# Designing a minibinder for an R3H domain-containing protein

The target is an R3H domain-containing protein from Candidatus Bipolaricaulota.

Target sequence: MQPQLLEAARAFGEGLLRVLGEKGRVEVSLEGEGVCVNFQGALRYLPSGDPSFRTALARLTRLHLKSHYGLDVPVVVDINGELLAHREQLARRVQELAAQVVAEGLRVELDPMPADDRRVVHMALAGIPGIRTFSVGRDQNRRVVIEPADN

Starting binder: MSEIEELLSSDVLSPESLARLFDLWFEENGSLFSADPDRYAKRVARDLVDPRNVPLNREQVLDVLRVIFHVAKRRYPEYSDFFDEVLEELDYF

The two are predicted to dock like this:
């Protein structure tokens, strides 16, 4: 299972680099129940700094894995590690906010963010005593609240 | 457009199919890049999001288009503004 998933995801990513004439490389890793496909190198055609592109390619990769291999798992696409770096920065920022929430007893309402980012926030704060988190709002206005809690 | 429909219908978005879609779309429709980006985006969306023509749902077709045009934007930087507007118009379909 895990070797087949990683091999299938790598094959798709390496095939994409080959057909585009990119000289980069592909690193795949497990992420939760799914896979992260990280395109690395001096990439000419795969844009960096574009969450819309990463999301679209991730959805296509998932469709490919499901249809060609029967593997229906979550897929994340990264370009030169920029998504991982974004998620690490977000996690550190909200852990600092959570410390302030505990120390000062203040409720914090984060700016709206995509579902994947909201999941990062919830996971980064999971198990921290003295706070609770939940999402509010709808669609593009959906955001995470961090507030004091008795635990 | 019938070869584009065949690629979207016969293959599960392999890298080779994406590459052929990119080449066919750009080479056969490149003369339209001087046209109004809004008209171009509407023509593309009509041709590729008609559920009678492809086994993909609307969002899947839009994801194919987003990948293709993001690559095209970088490969043909002289058309970057055109592809930016096409990508923006795709969000309204």

All structures and changes in binding described here are computer predictions, and none comes from a lab measurement.

## Candidate 1: E16→F

The starting binder is the first reference, meaning the best design so far. Its E16, in helix 2, forms a salt bridge with the target's R18 and rests against V19. What happens when phenylalanine takes its place?

Result: The edit is expected to hurt badly, and the binder can no longer be placed reliably on the target. A ring might suit V19, but it cannot pair with R18's positive charge, which is a likely part of the cost.

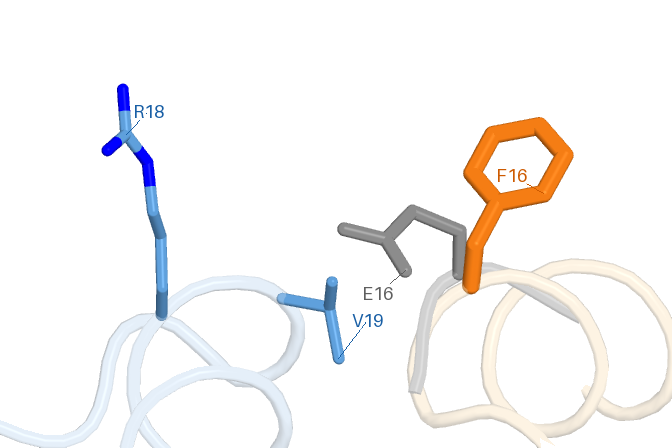
E16→F near the target's R18 and V19, with the old side chain in gray, the new one in orange and target residues in blue. Throughout, dashed lines are the polar contacts of just the one model drawn; a bond that most other predictions lack is treated as absent in the text.

## Candidate 2: R74→Y

The binder's R74, in helix 4, hydrogen-bonds to the backbone of the target's L43 and R44 and lies against Y45 and P47. How does tyrosine fare beside this loop?

Result: This swap is expected to hurt severely, leaving no dependable model of the complex. Arginine can offer several hydrogen bonds from the end of a flexible chain, and a stiff ring with one hydroxyl probably cannot match that arrangement.

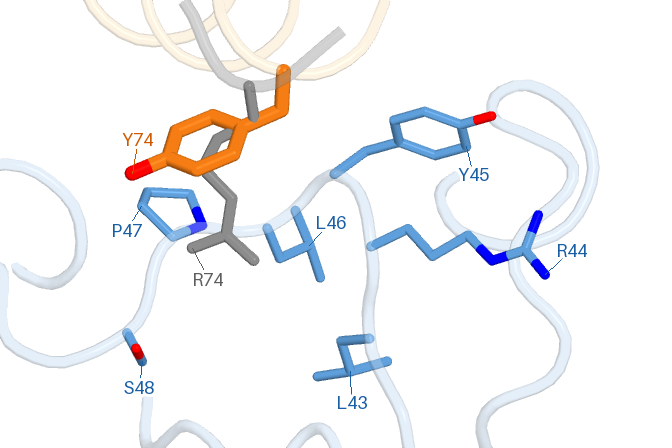
R74→Y beside target residues L43 to S48.

## Candidate 3: L13→I, S17→D and R75→M

In the binder, loop residue L13 touches the target's L63, S17 in helix 2 has no lasting contact, and R75 in helix 4 leans on the target's Y45. What do the three edits do together?

Result: They are expected to hurt greatly, and how the chains meet becomes uncertain. The set adds a negative charge and removes a positive one, but no single edit can be blamed.

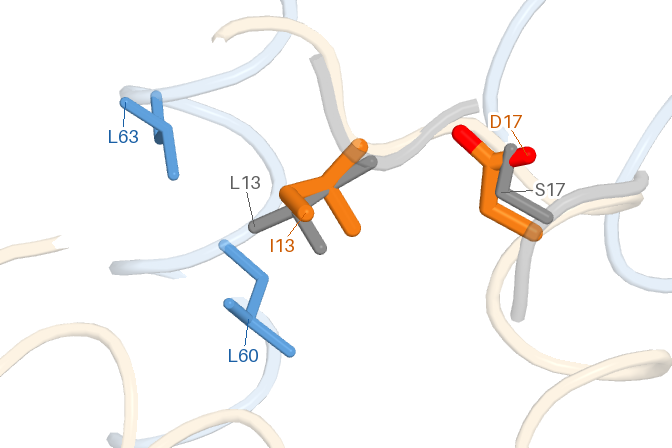
L13→I and S17→D, shown with the target's L60 and L63.

## Candidate 4: L13→I, A19→G and N53→T

The binder's L13 again starts against the target's L63. Its A19, in helix 2, touches the target's V19, while loop residue N53 has no regular partner. How does this combination compare?

Result: It is expected to help, and it becomes the reference. I13 keeps the L63 contact, and its backbone gains a hydrogen bond to the target's H64. G19 only grazes V19, T53 stays off the interface, and the binder's P15 loses contact with the target's L16 and V19. The new bond may anchor the loop, though the credit belongs to the set. Since I13 works here, it is unlikely to explain candidate 3 by itself.

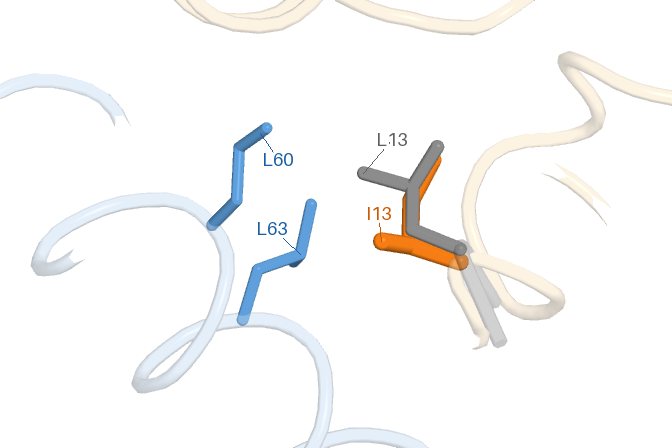
L13→I with the target's L60 and L63.

## Candidate 5: L18→M, D63→Q and R66→N

The binder's L18, in helix 2, touches the target's L60. In helix 4, D63 sits against the target's A56, R59 and L60 and forms a salt bridge with R59. The binder's R66 touches A56, with its positive charge close to that of R59. What follows from methionine at 18 and neutral amides at 63 and 66?

Result: The trio is expected to hurt a great deal, with no trustworthy binding arrangement. Losing the D63 salt bridge may outweigh any relief from repulsion, but the edits are not separated.

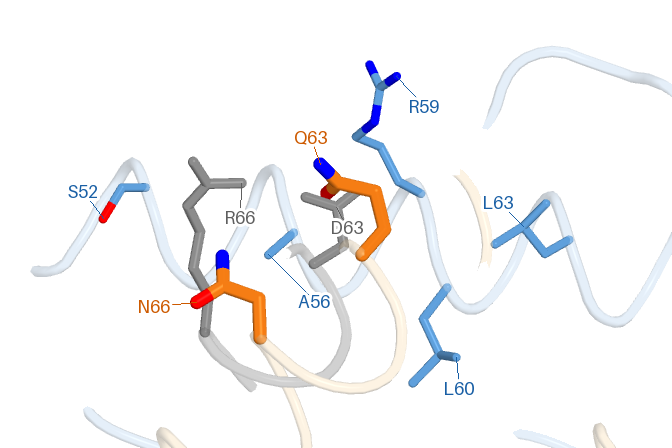
D63→Q and R66→N with the target's S52, A56, R59, L60 and L63.

## Candidate 6: R75→L

In the reference, the binder's R75 rests on the ring of the target's Y45. What does a purely hydrophobic side chain do there?

Result: On its own, this edit is expected to hurt sharply, and the binder's position becomes unclear. Arginine's length or charged tip apparently supplies something leucine lacks. This also makes R75→M a suspect in candidate 3.

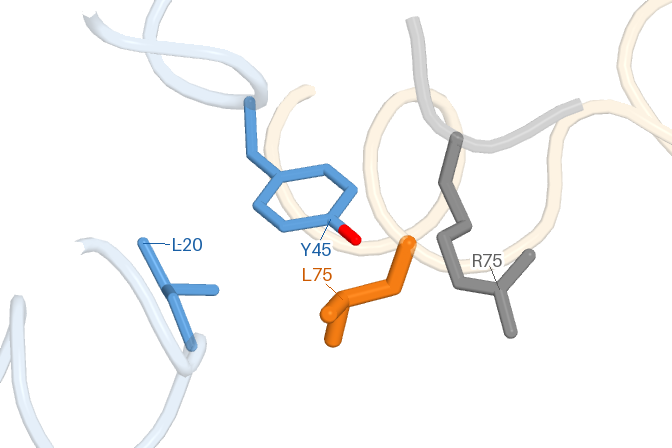
R75→L near the target's L20 and Y45.

## Candidate 7: V12→A, E16→D and R75→Y

Binder loop residue V12 just brushes the target's H68, E16 pairs with the target's R18, and R75 lies on Y45. How do two shorter side chains and an aromatic ring fare?

Result: Again the edits are expected to hurt badly, and no reliable complex emerges. Aspartate keeps the charge but has less reach, and tyrosine gives up arginine's charge. Either could contribute.

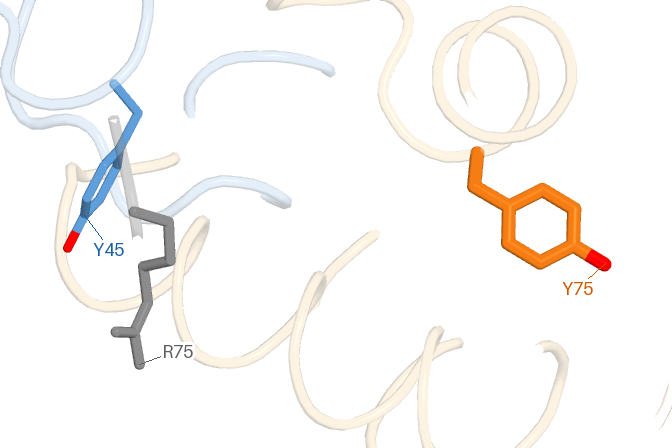
R75→Y beside the target's Y45, with the variant laid onto the earlier design's pose.

## Candidate 8: I13→N, R66→L and H70→M

The binder's I13 contacts the target's L63 and H64, and R66 sits on A56 near R59. In helix 4, H70 touches the target's P47 and F53 and hydrogen-bonds to D50. What comes of making position 13 polar and the other two hydrophobic?

Result: The combination is expected to hurt. N13 keeps the old contacts and adds hydrogen bonds to the target's S67 and L63 backbone. L66 touches S52 and A56, while M70 stays against P47 and F53 but loses the bond to D50. Elsewhere, the binder's D11 bonds to the target's H68, and R74 trades its bond to the L43 backbone for one to Y45's. The lost D50 bond is one possible cause, and the added contacts are no guarantee of a better design.

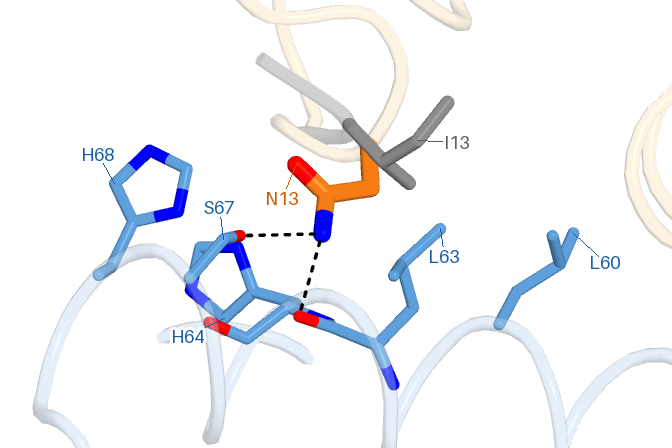
I13→N with the target's L60, L63, H64, S67 and H68.

## Candidate 9: V54→D, L56→P and V64→A

In a binder loop, V54 has no persistent contact and L56 skims the target's L63. In helix 4, V64 sits against the target's L60. What is the effect of editing all three?

Result: Little change is expected, so the reference stays. D54 and P56 make no lasting contact, and A64 hardly reaches L60. The binder's I13 loses its contact with L63, while V12 gains one with the target's S67. These positions seem tolerant, unless gains and losses cancel.

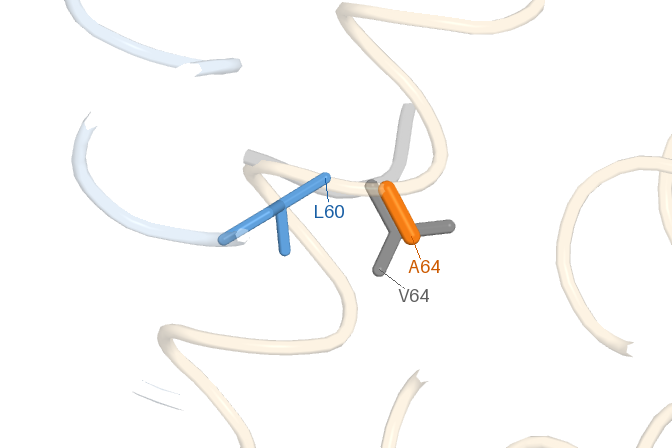
V64→A next to the target's L60.

## Candidate 10: E16→V

The binder's E16 still forms its salt bridge with the target's R18. How does a small, branched hydrophobic residue compare?

Result: Valine is expected to hurt, although less than phenylalanine did against the starting binder. V16 finds no regular partner on the target. Taken with the phenylalanine and aspartate candidates, this suggests that the position needs both glutamate's charge and its length.

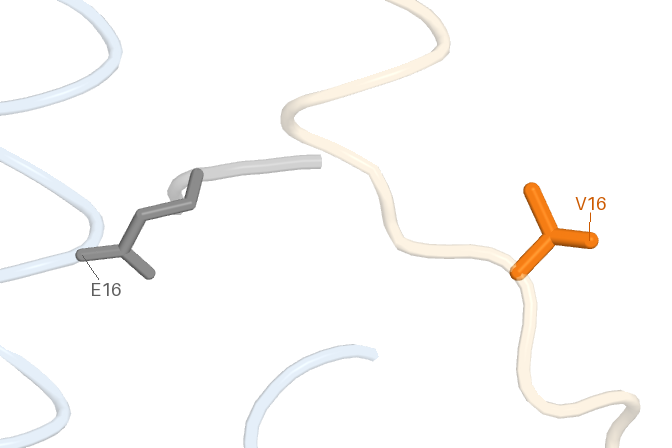
E16→V, with the old binder laid onto the new pose and no target residue close enough to be drawn.

## Candidate 11: I13→F, S14→D and H70→F

The binder's I13 meets the target's L63 and H64, and its loop neighbor S14 lightly touches F12 and H64. The binder's H70 lies on P47 and F53 while bonding to D50. What do two phenyl rings and an acid bring?

Result: They are expected to hurt heavily, and the predicted docking becomes unreliable. Like methionine, phenylalanine at 70 cannot donate a side-chain hydrogen bond to D50. Crowding at 13 or the new charge at 14 could also matter.

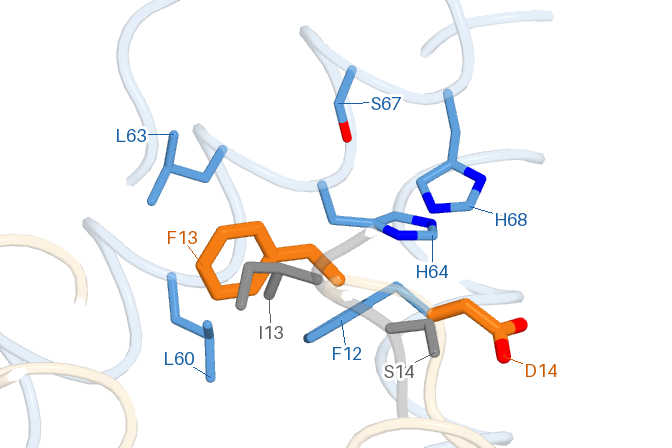
I13→F and S14→D with the target's F12, L60, L63, H64, S67 and H68.

## Candidate 12: I13→H, P15→K and R74→E

Besides I13 at the target's L63 and H64, this candidate edits the binder's P15, which sits in helix 2 against the target's F12 and G15, and R74, which grips the loop from L43 to P47. How does the interface respond?

Result: This set is expected to hurt severely, with no convincing placement of the binder. Glutamate cannot donate hydrogen bonds to backbone carbonyls as arginine can, a reading consistent with candidate 2. The other edits may add to the damage.

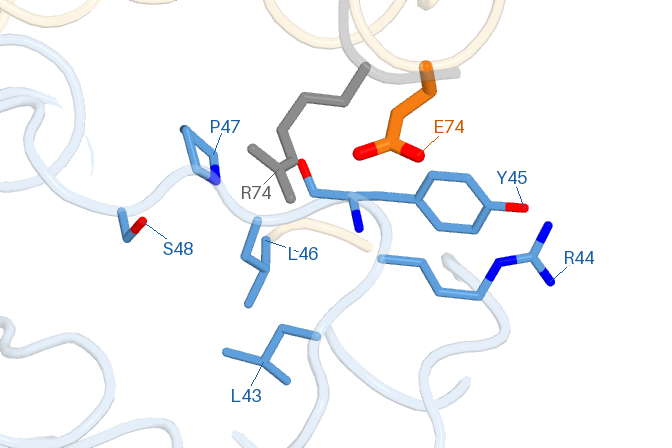
R74→E beside target residues L43 to S48, with the variant laid onto the earlier design's pose.

## Candidate 13: V12→S

The binder's V12 makes only glancing contact with the target's H68. What does a small polar residue do in this loop?

Result: Serine is expected to help, and this candidate becomes the reference. S12 touches H68 just as lightly, so its contacts do not explain the gain. It may suit the loop's shape or exposure to water better.

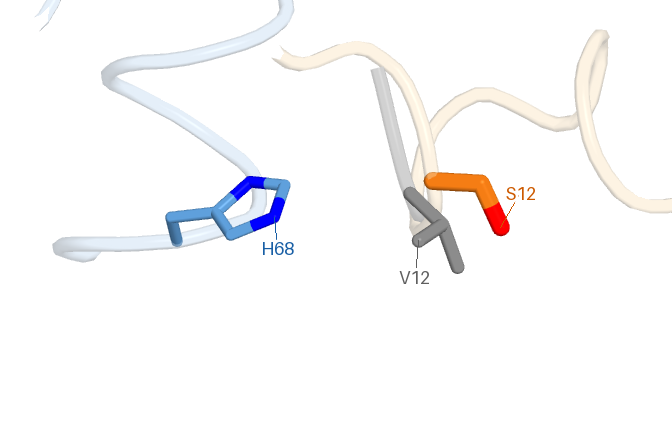
V12→S near the target's H68.

## Candidate 14: F26→H, R75→M and D91→E

Neither the binder's F26 in helix 2 nor its D91 in helix 5 has a lasting target contact. In the new reference, R75 rests on the target's Y45 and also hydrogen-bonds to the backbone of L20. How do these three edits fare?

Result: Together they are expected to hurt greatly. M75 keeps the Y45 contact but loses the bond to L20, while H26 and E91 stay off the interface. Every candidate that replaces R75 does much worse, which points to that edit, although F26→H might also disturb the binder's fold.

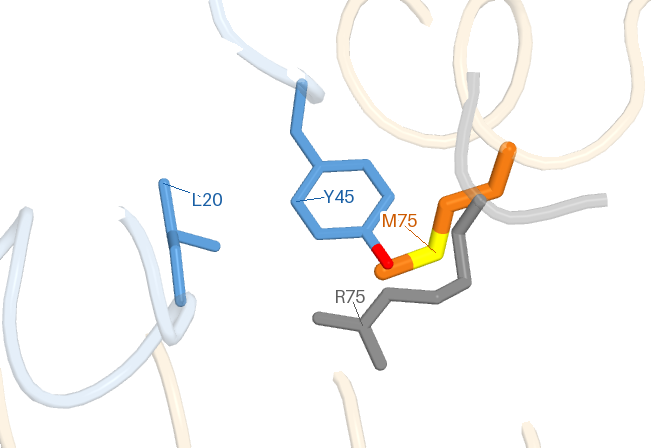
R75→M with the target's L20 and Y45.

## Candidate 15: Y76→Q

The binder's Y76 lies in a loop just after helix 4 and has no regular contact with the target. What does glutamine do there?

Result: The edit is expected to hurt, so the reference stays. Q76 has no lasting contact either, although the binder's F22 now touches the target's L20. The contacts leave the loss unexplained; perhaps tyrosine supports the binder's own structure near R74 and R75.

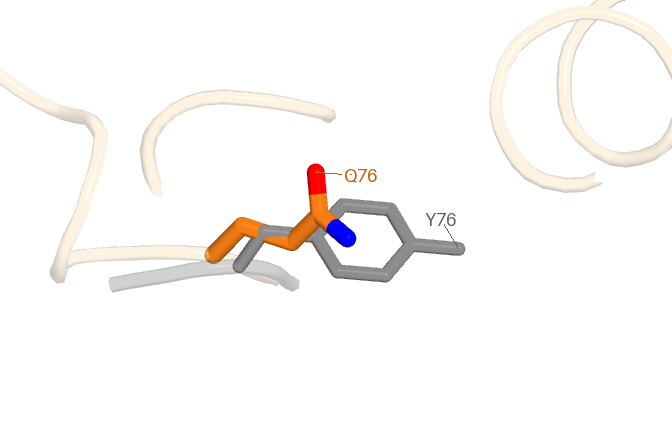
Y76→Q, with no target residue close enough to be drawn.

## The best design and what the target wants

Candidate 13 is the best design overall, carrying V12→S, L13→I, A19→G and N53→T. It has a confidently modelled interface and is predicted to bind far better than the starting binder.

Final binder: MSEIEELLSSDSISPESLGRLFDLWFEENGSLFSADPDRYAKRVARDLVDPRTVPLNREQVLDVLRVIFHVAKRRYPEYSDFFDEVLEELDYF

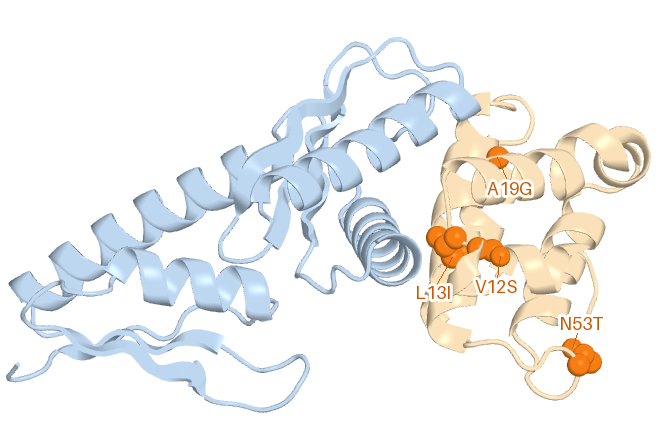
The whole final complex, with the target in pale blue, the binder in pale orange and the side chains that differ from the start as orange spheres.

The predictions favor a binder whose helix 4 lays hydrophobic side chains on the target's helical surface. The binder's V67 meets F53, A56, L57 and L60, V71 meets L20, and V64 meets L60. Of these, only V64 is edited, and alanine appears tolerable there.

Around that patch, they favor specific polar partners. Single edits support keeping glutamate at binder position 16 for the target's R18, arginine at 74 for the L43 to P47 loop, and arginine at 75 for Y45 and the L20 backbone. Aspartate at 63 for the target's R59 and histidine at 70 for D50 also look worth keeping, though that evidence comes only from combined edits.

In the binder's first loop, the predictions favor serine at 12 and, less certainly, isoleucine at 13, which in the final design touches the target's L60 and bonds to H64 through its backbone. They disfavor trading the charged anchors for hydrophobic or aromatic residues, and they caution against treating a residue such as the binder's Y76 as free to change just because it does not touch the target.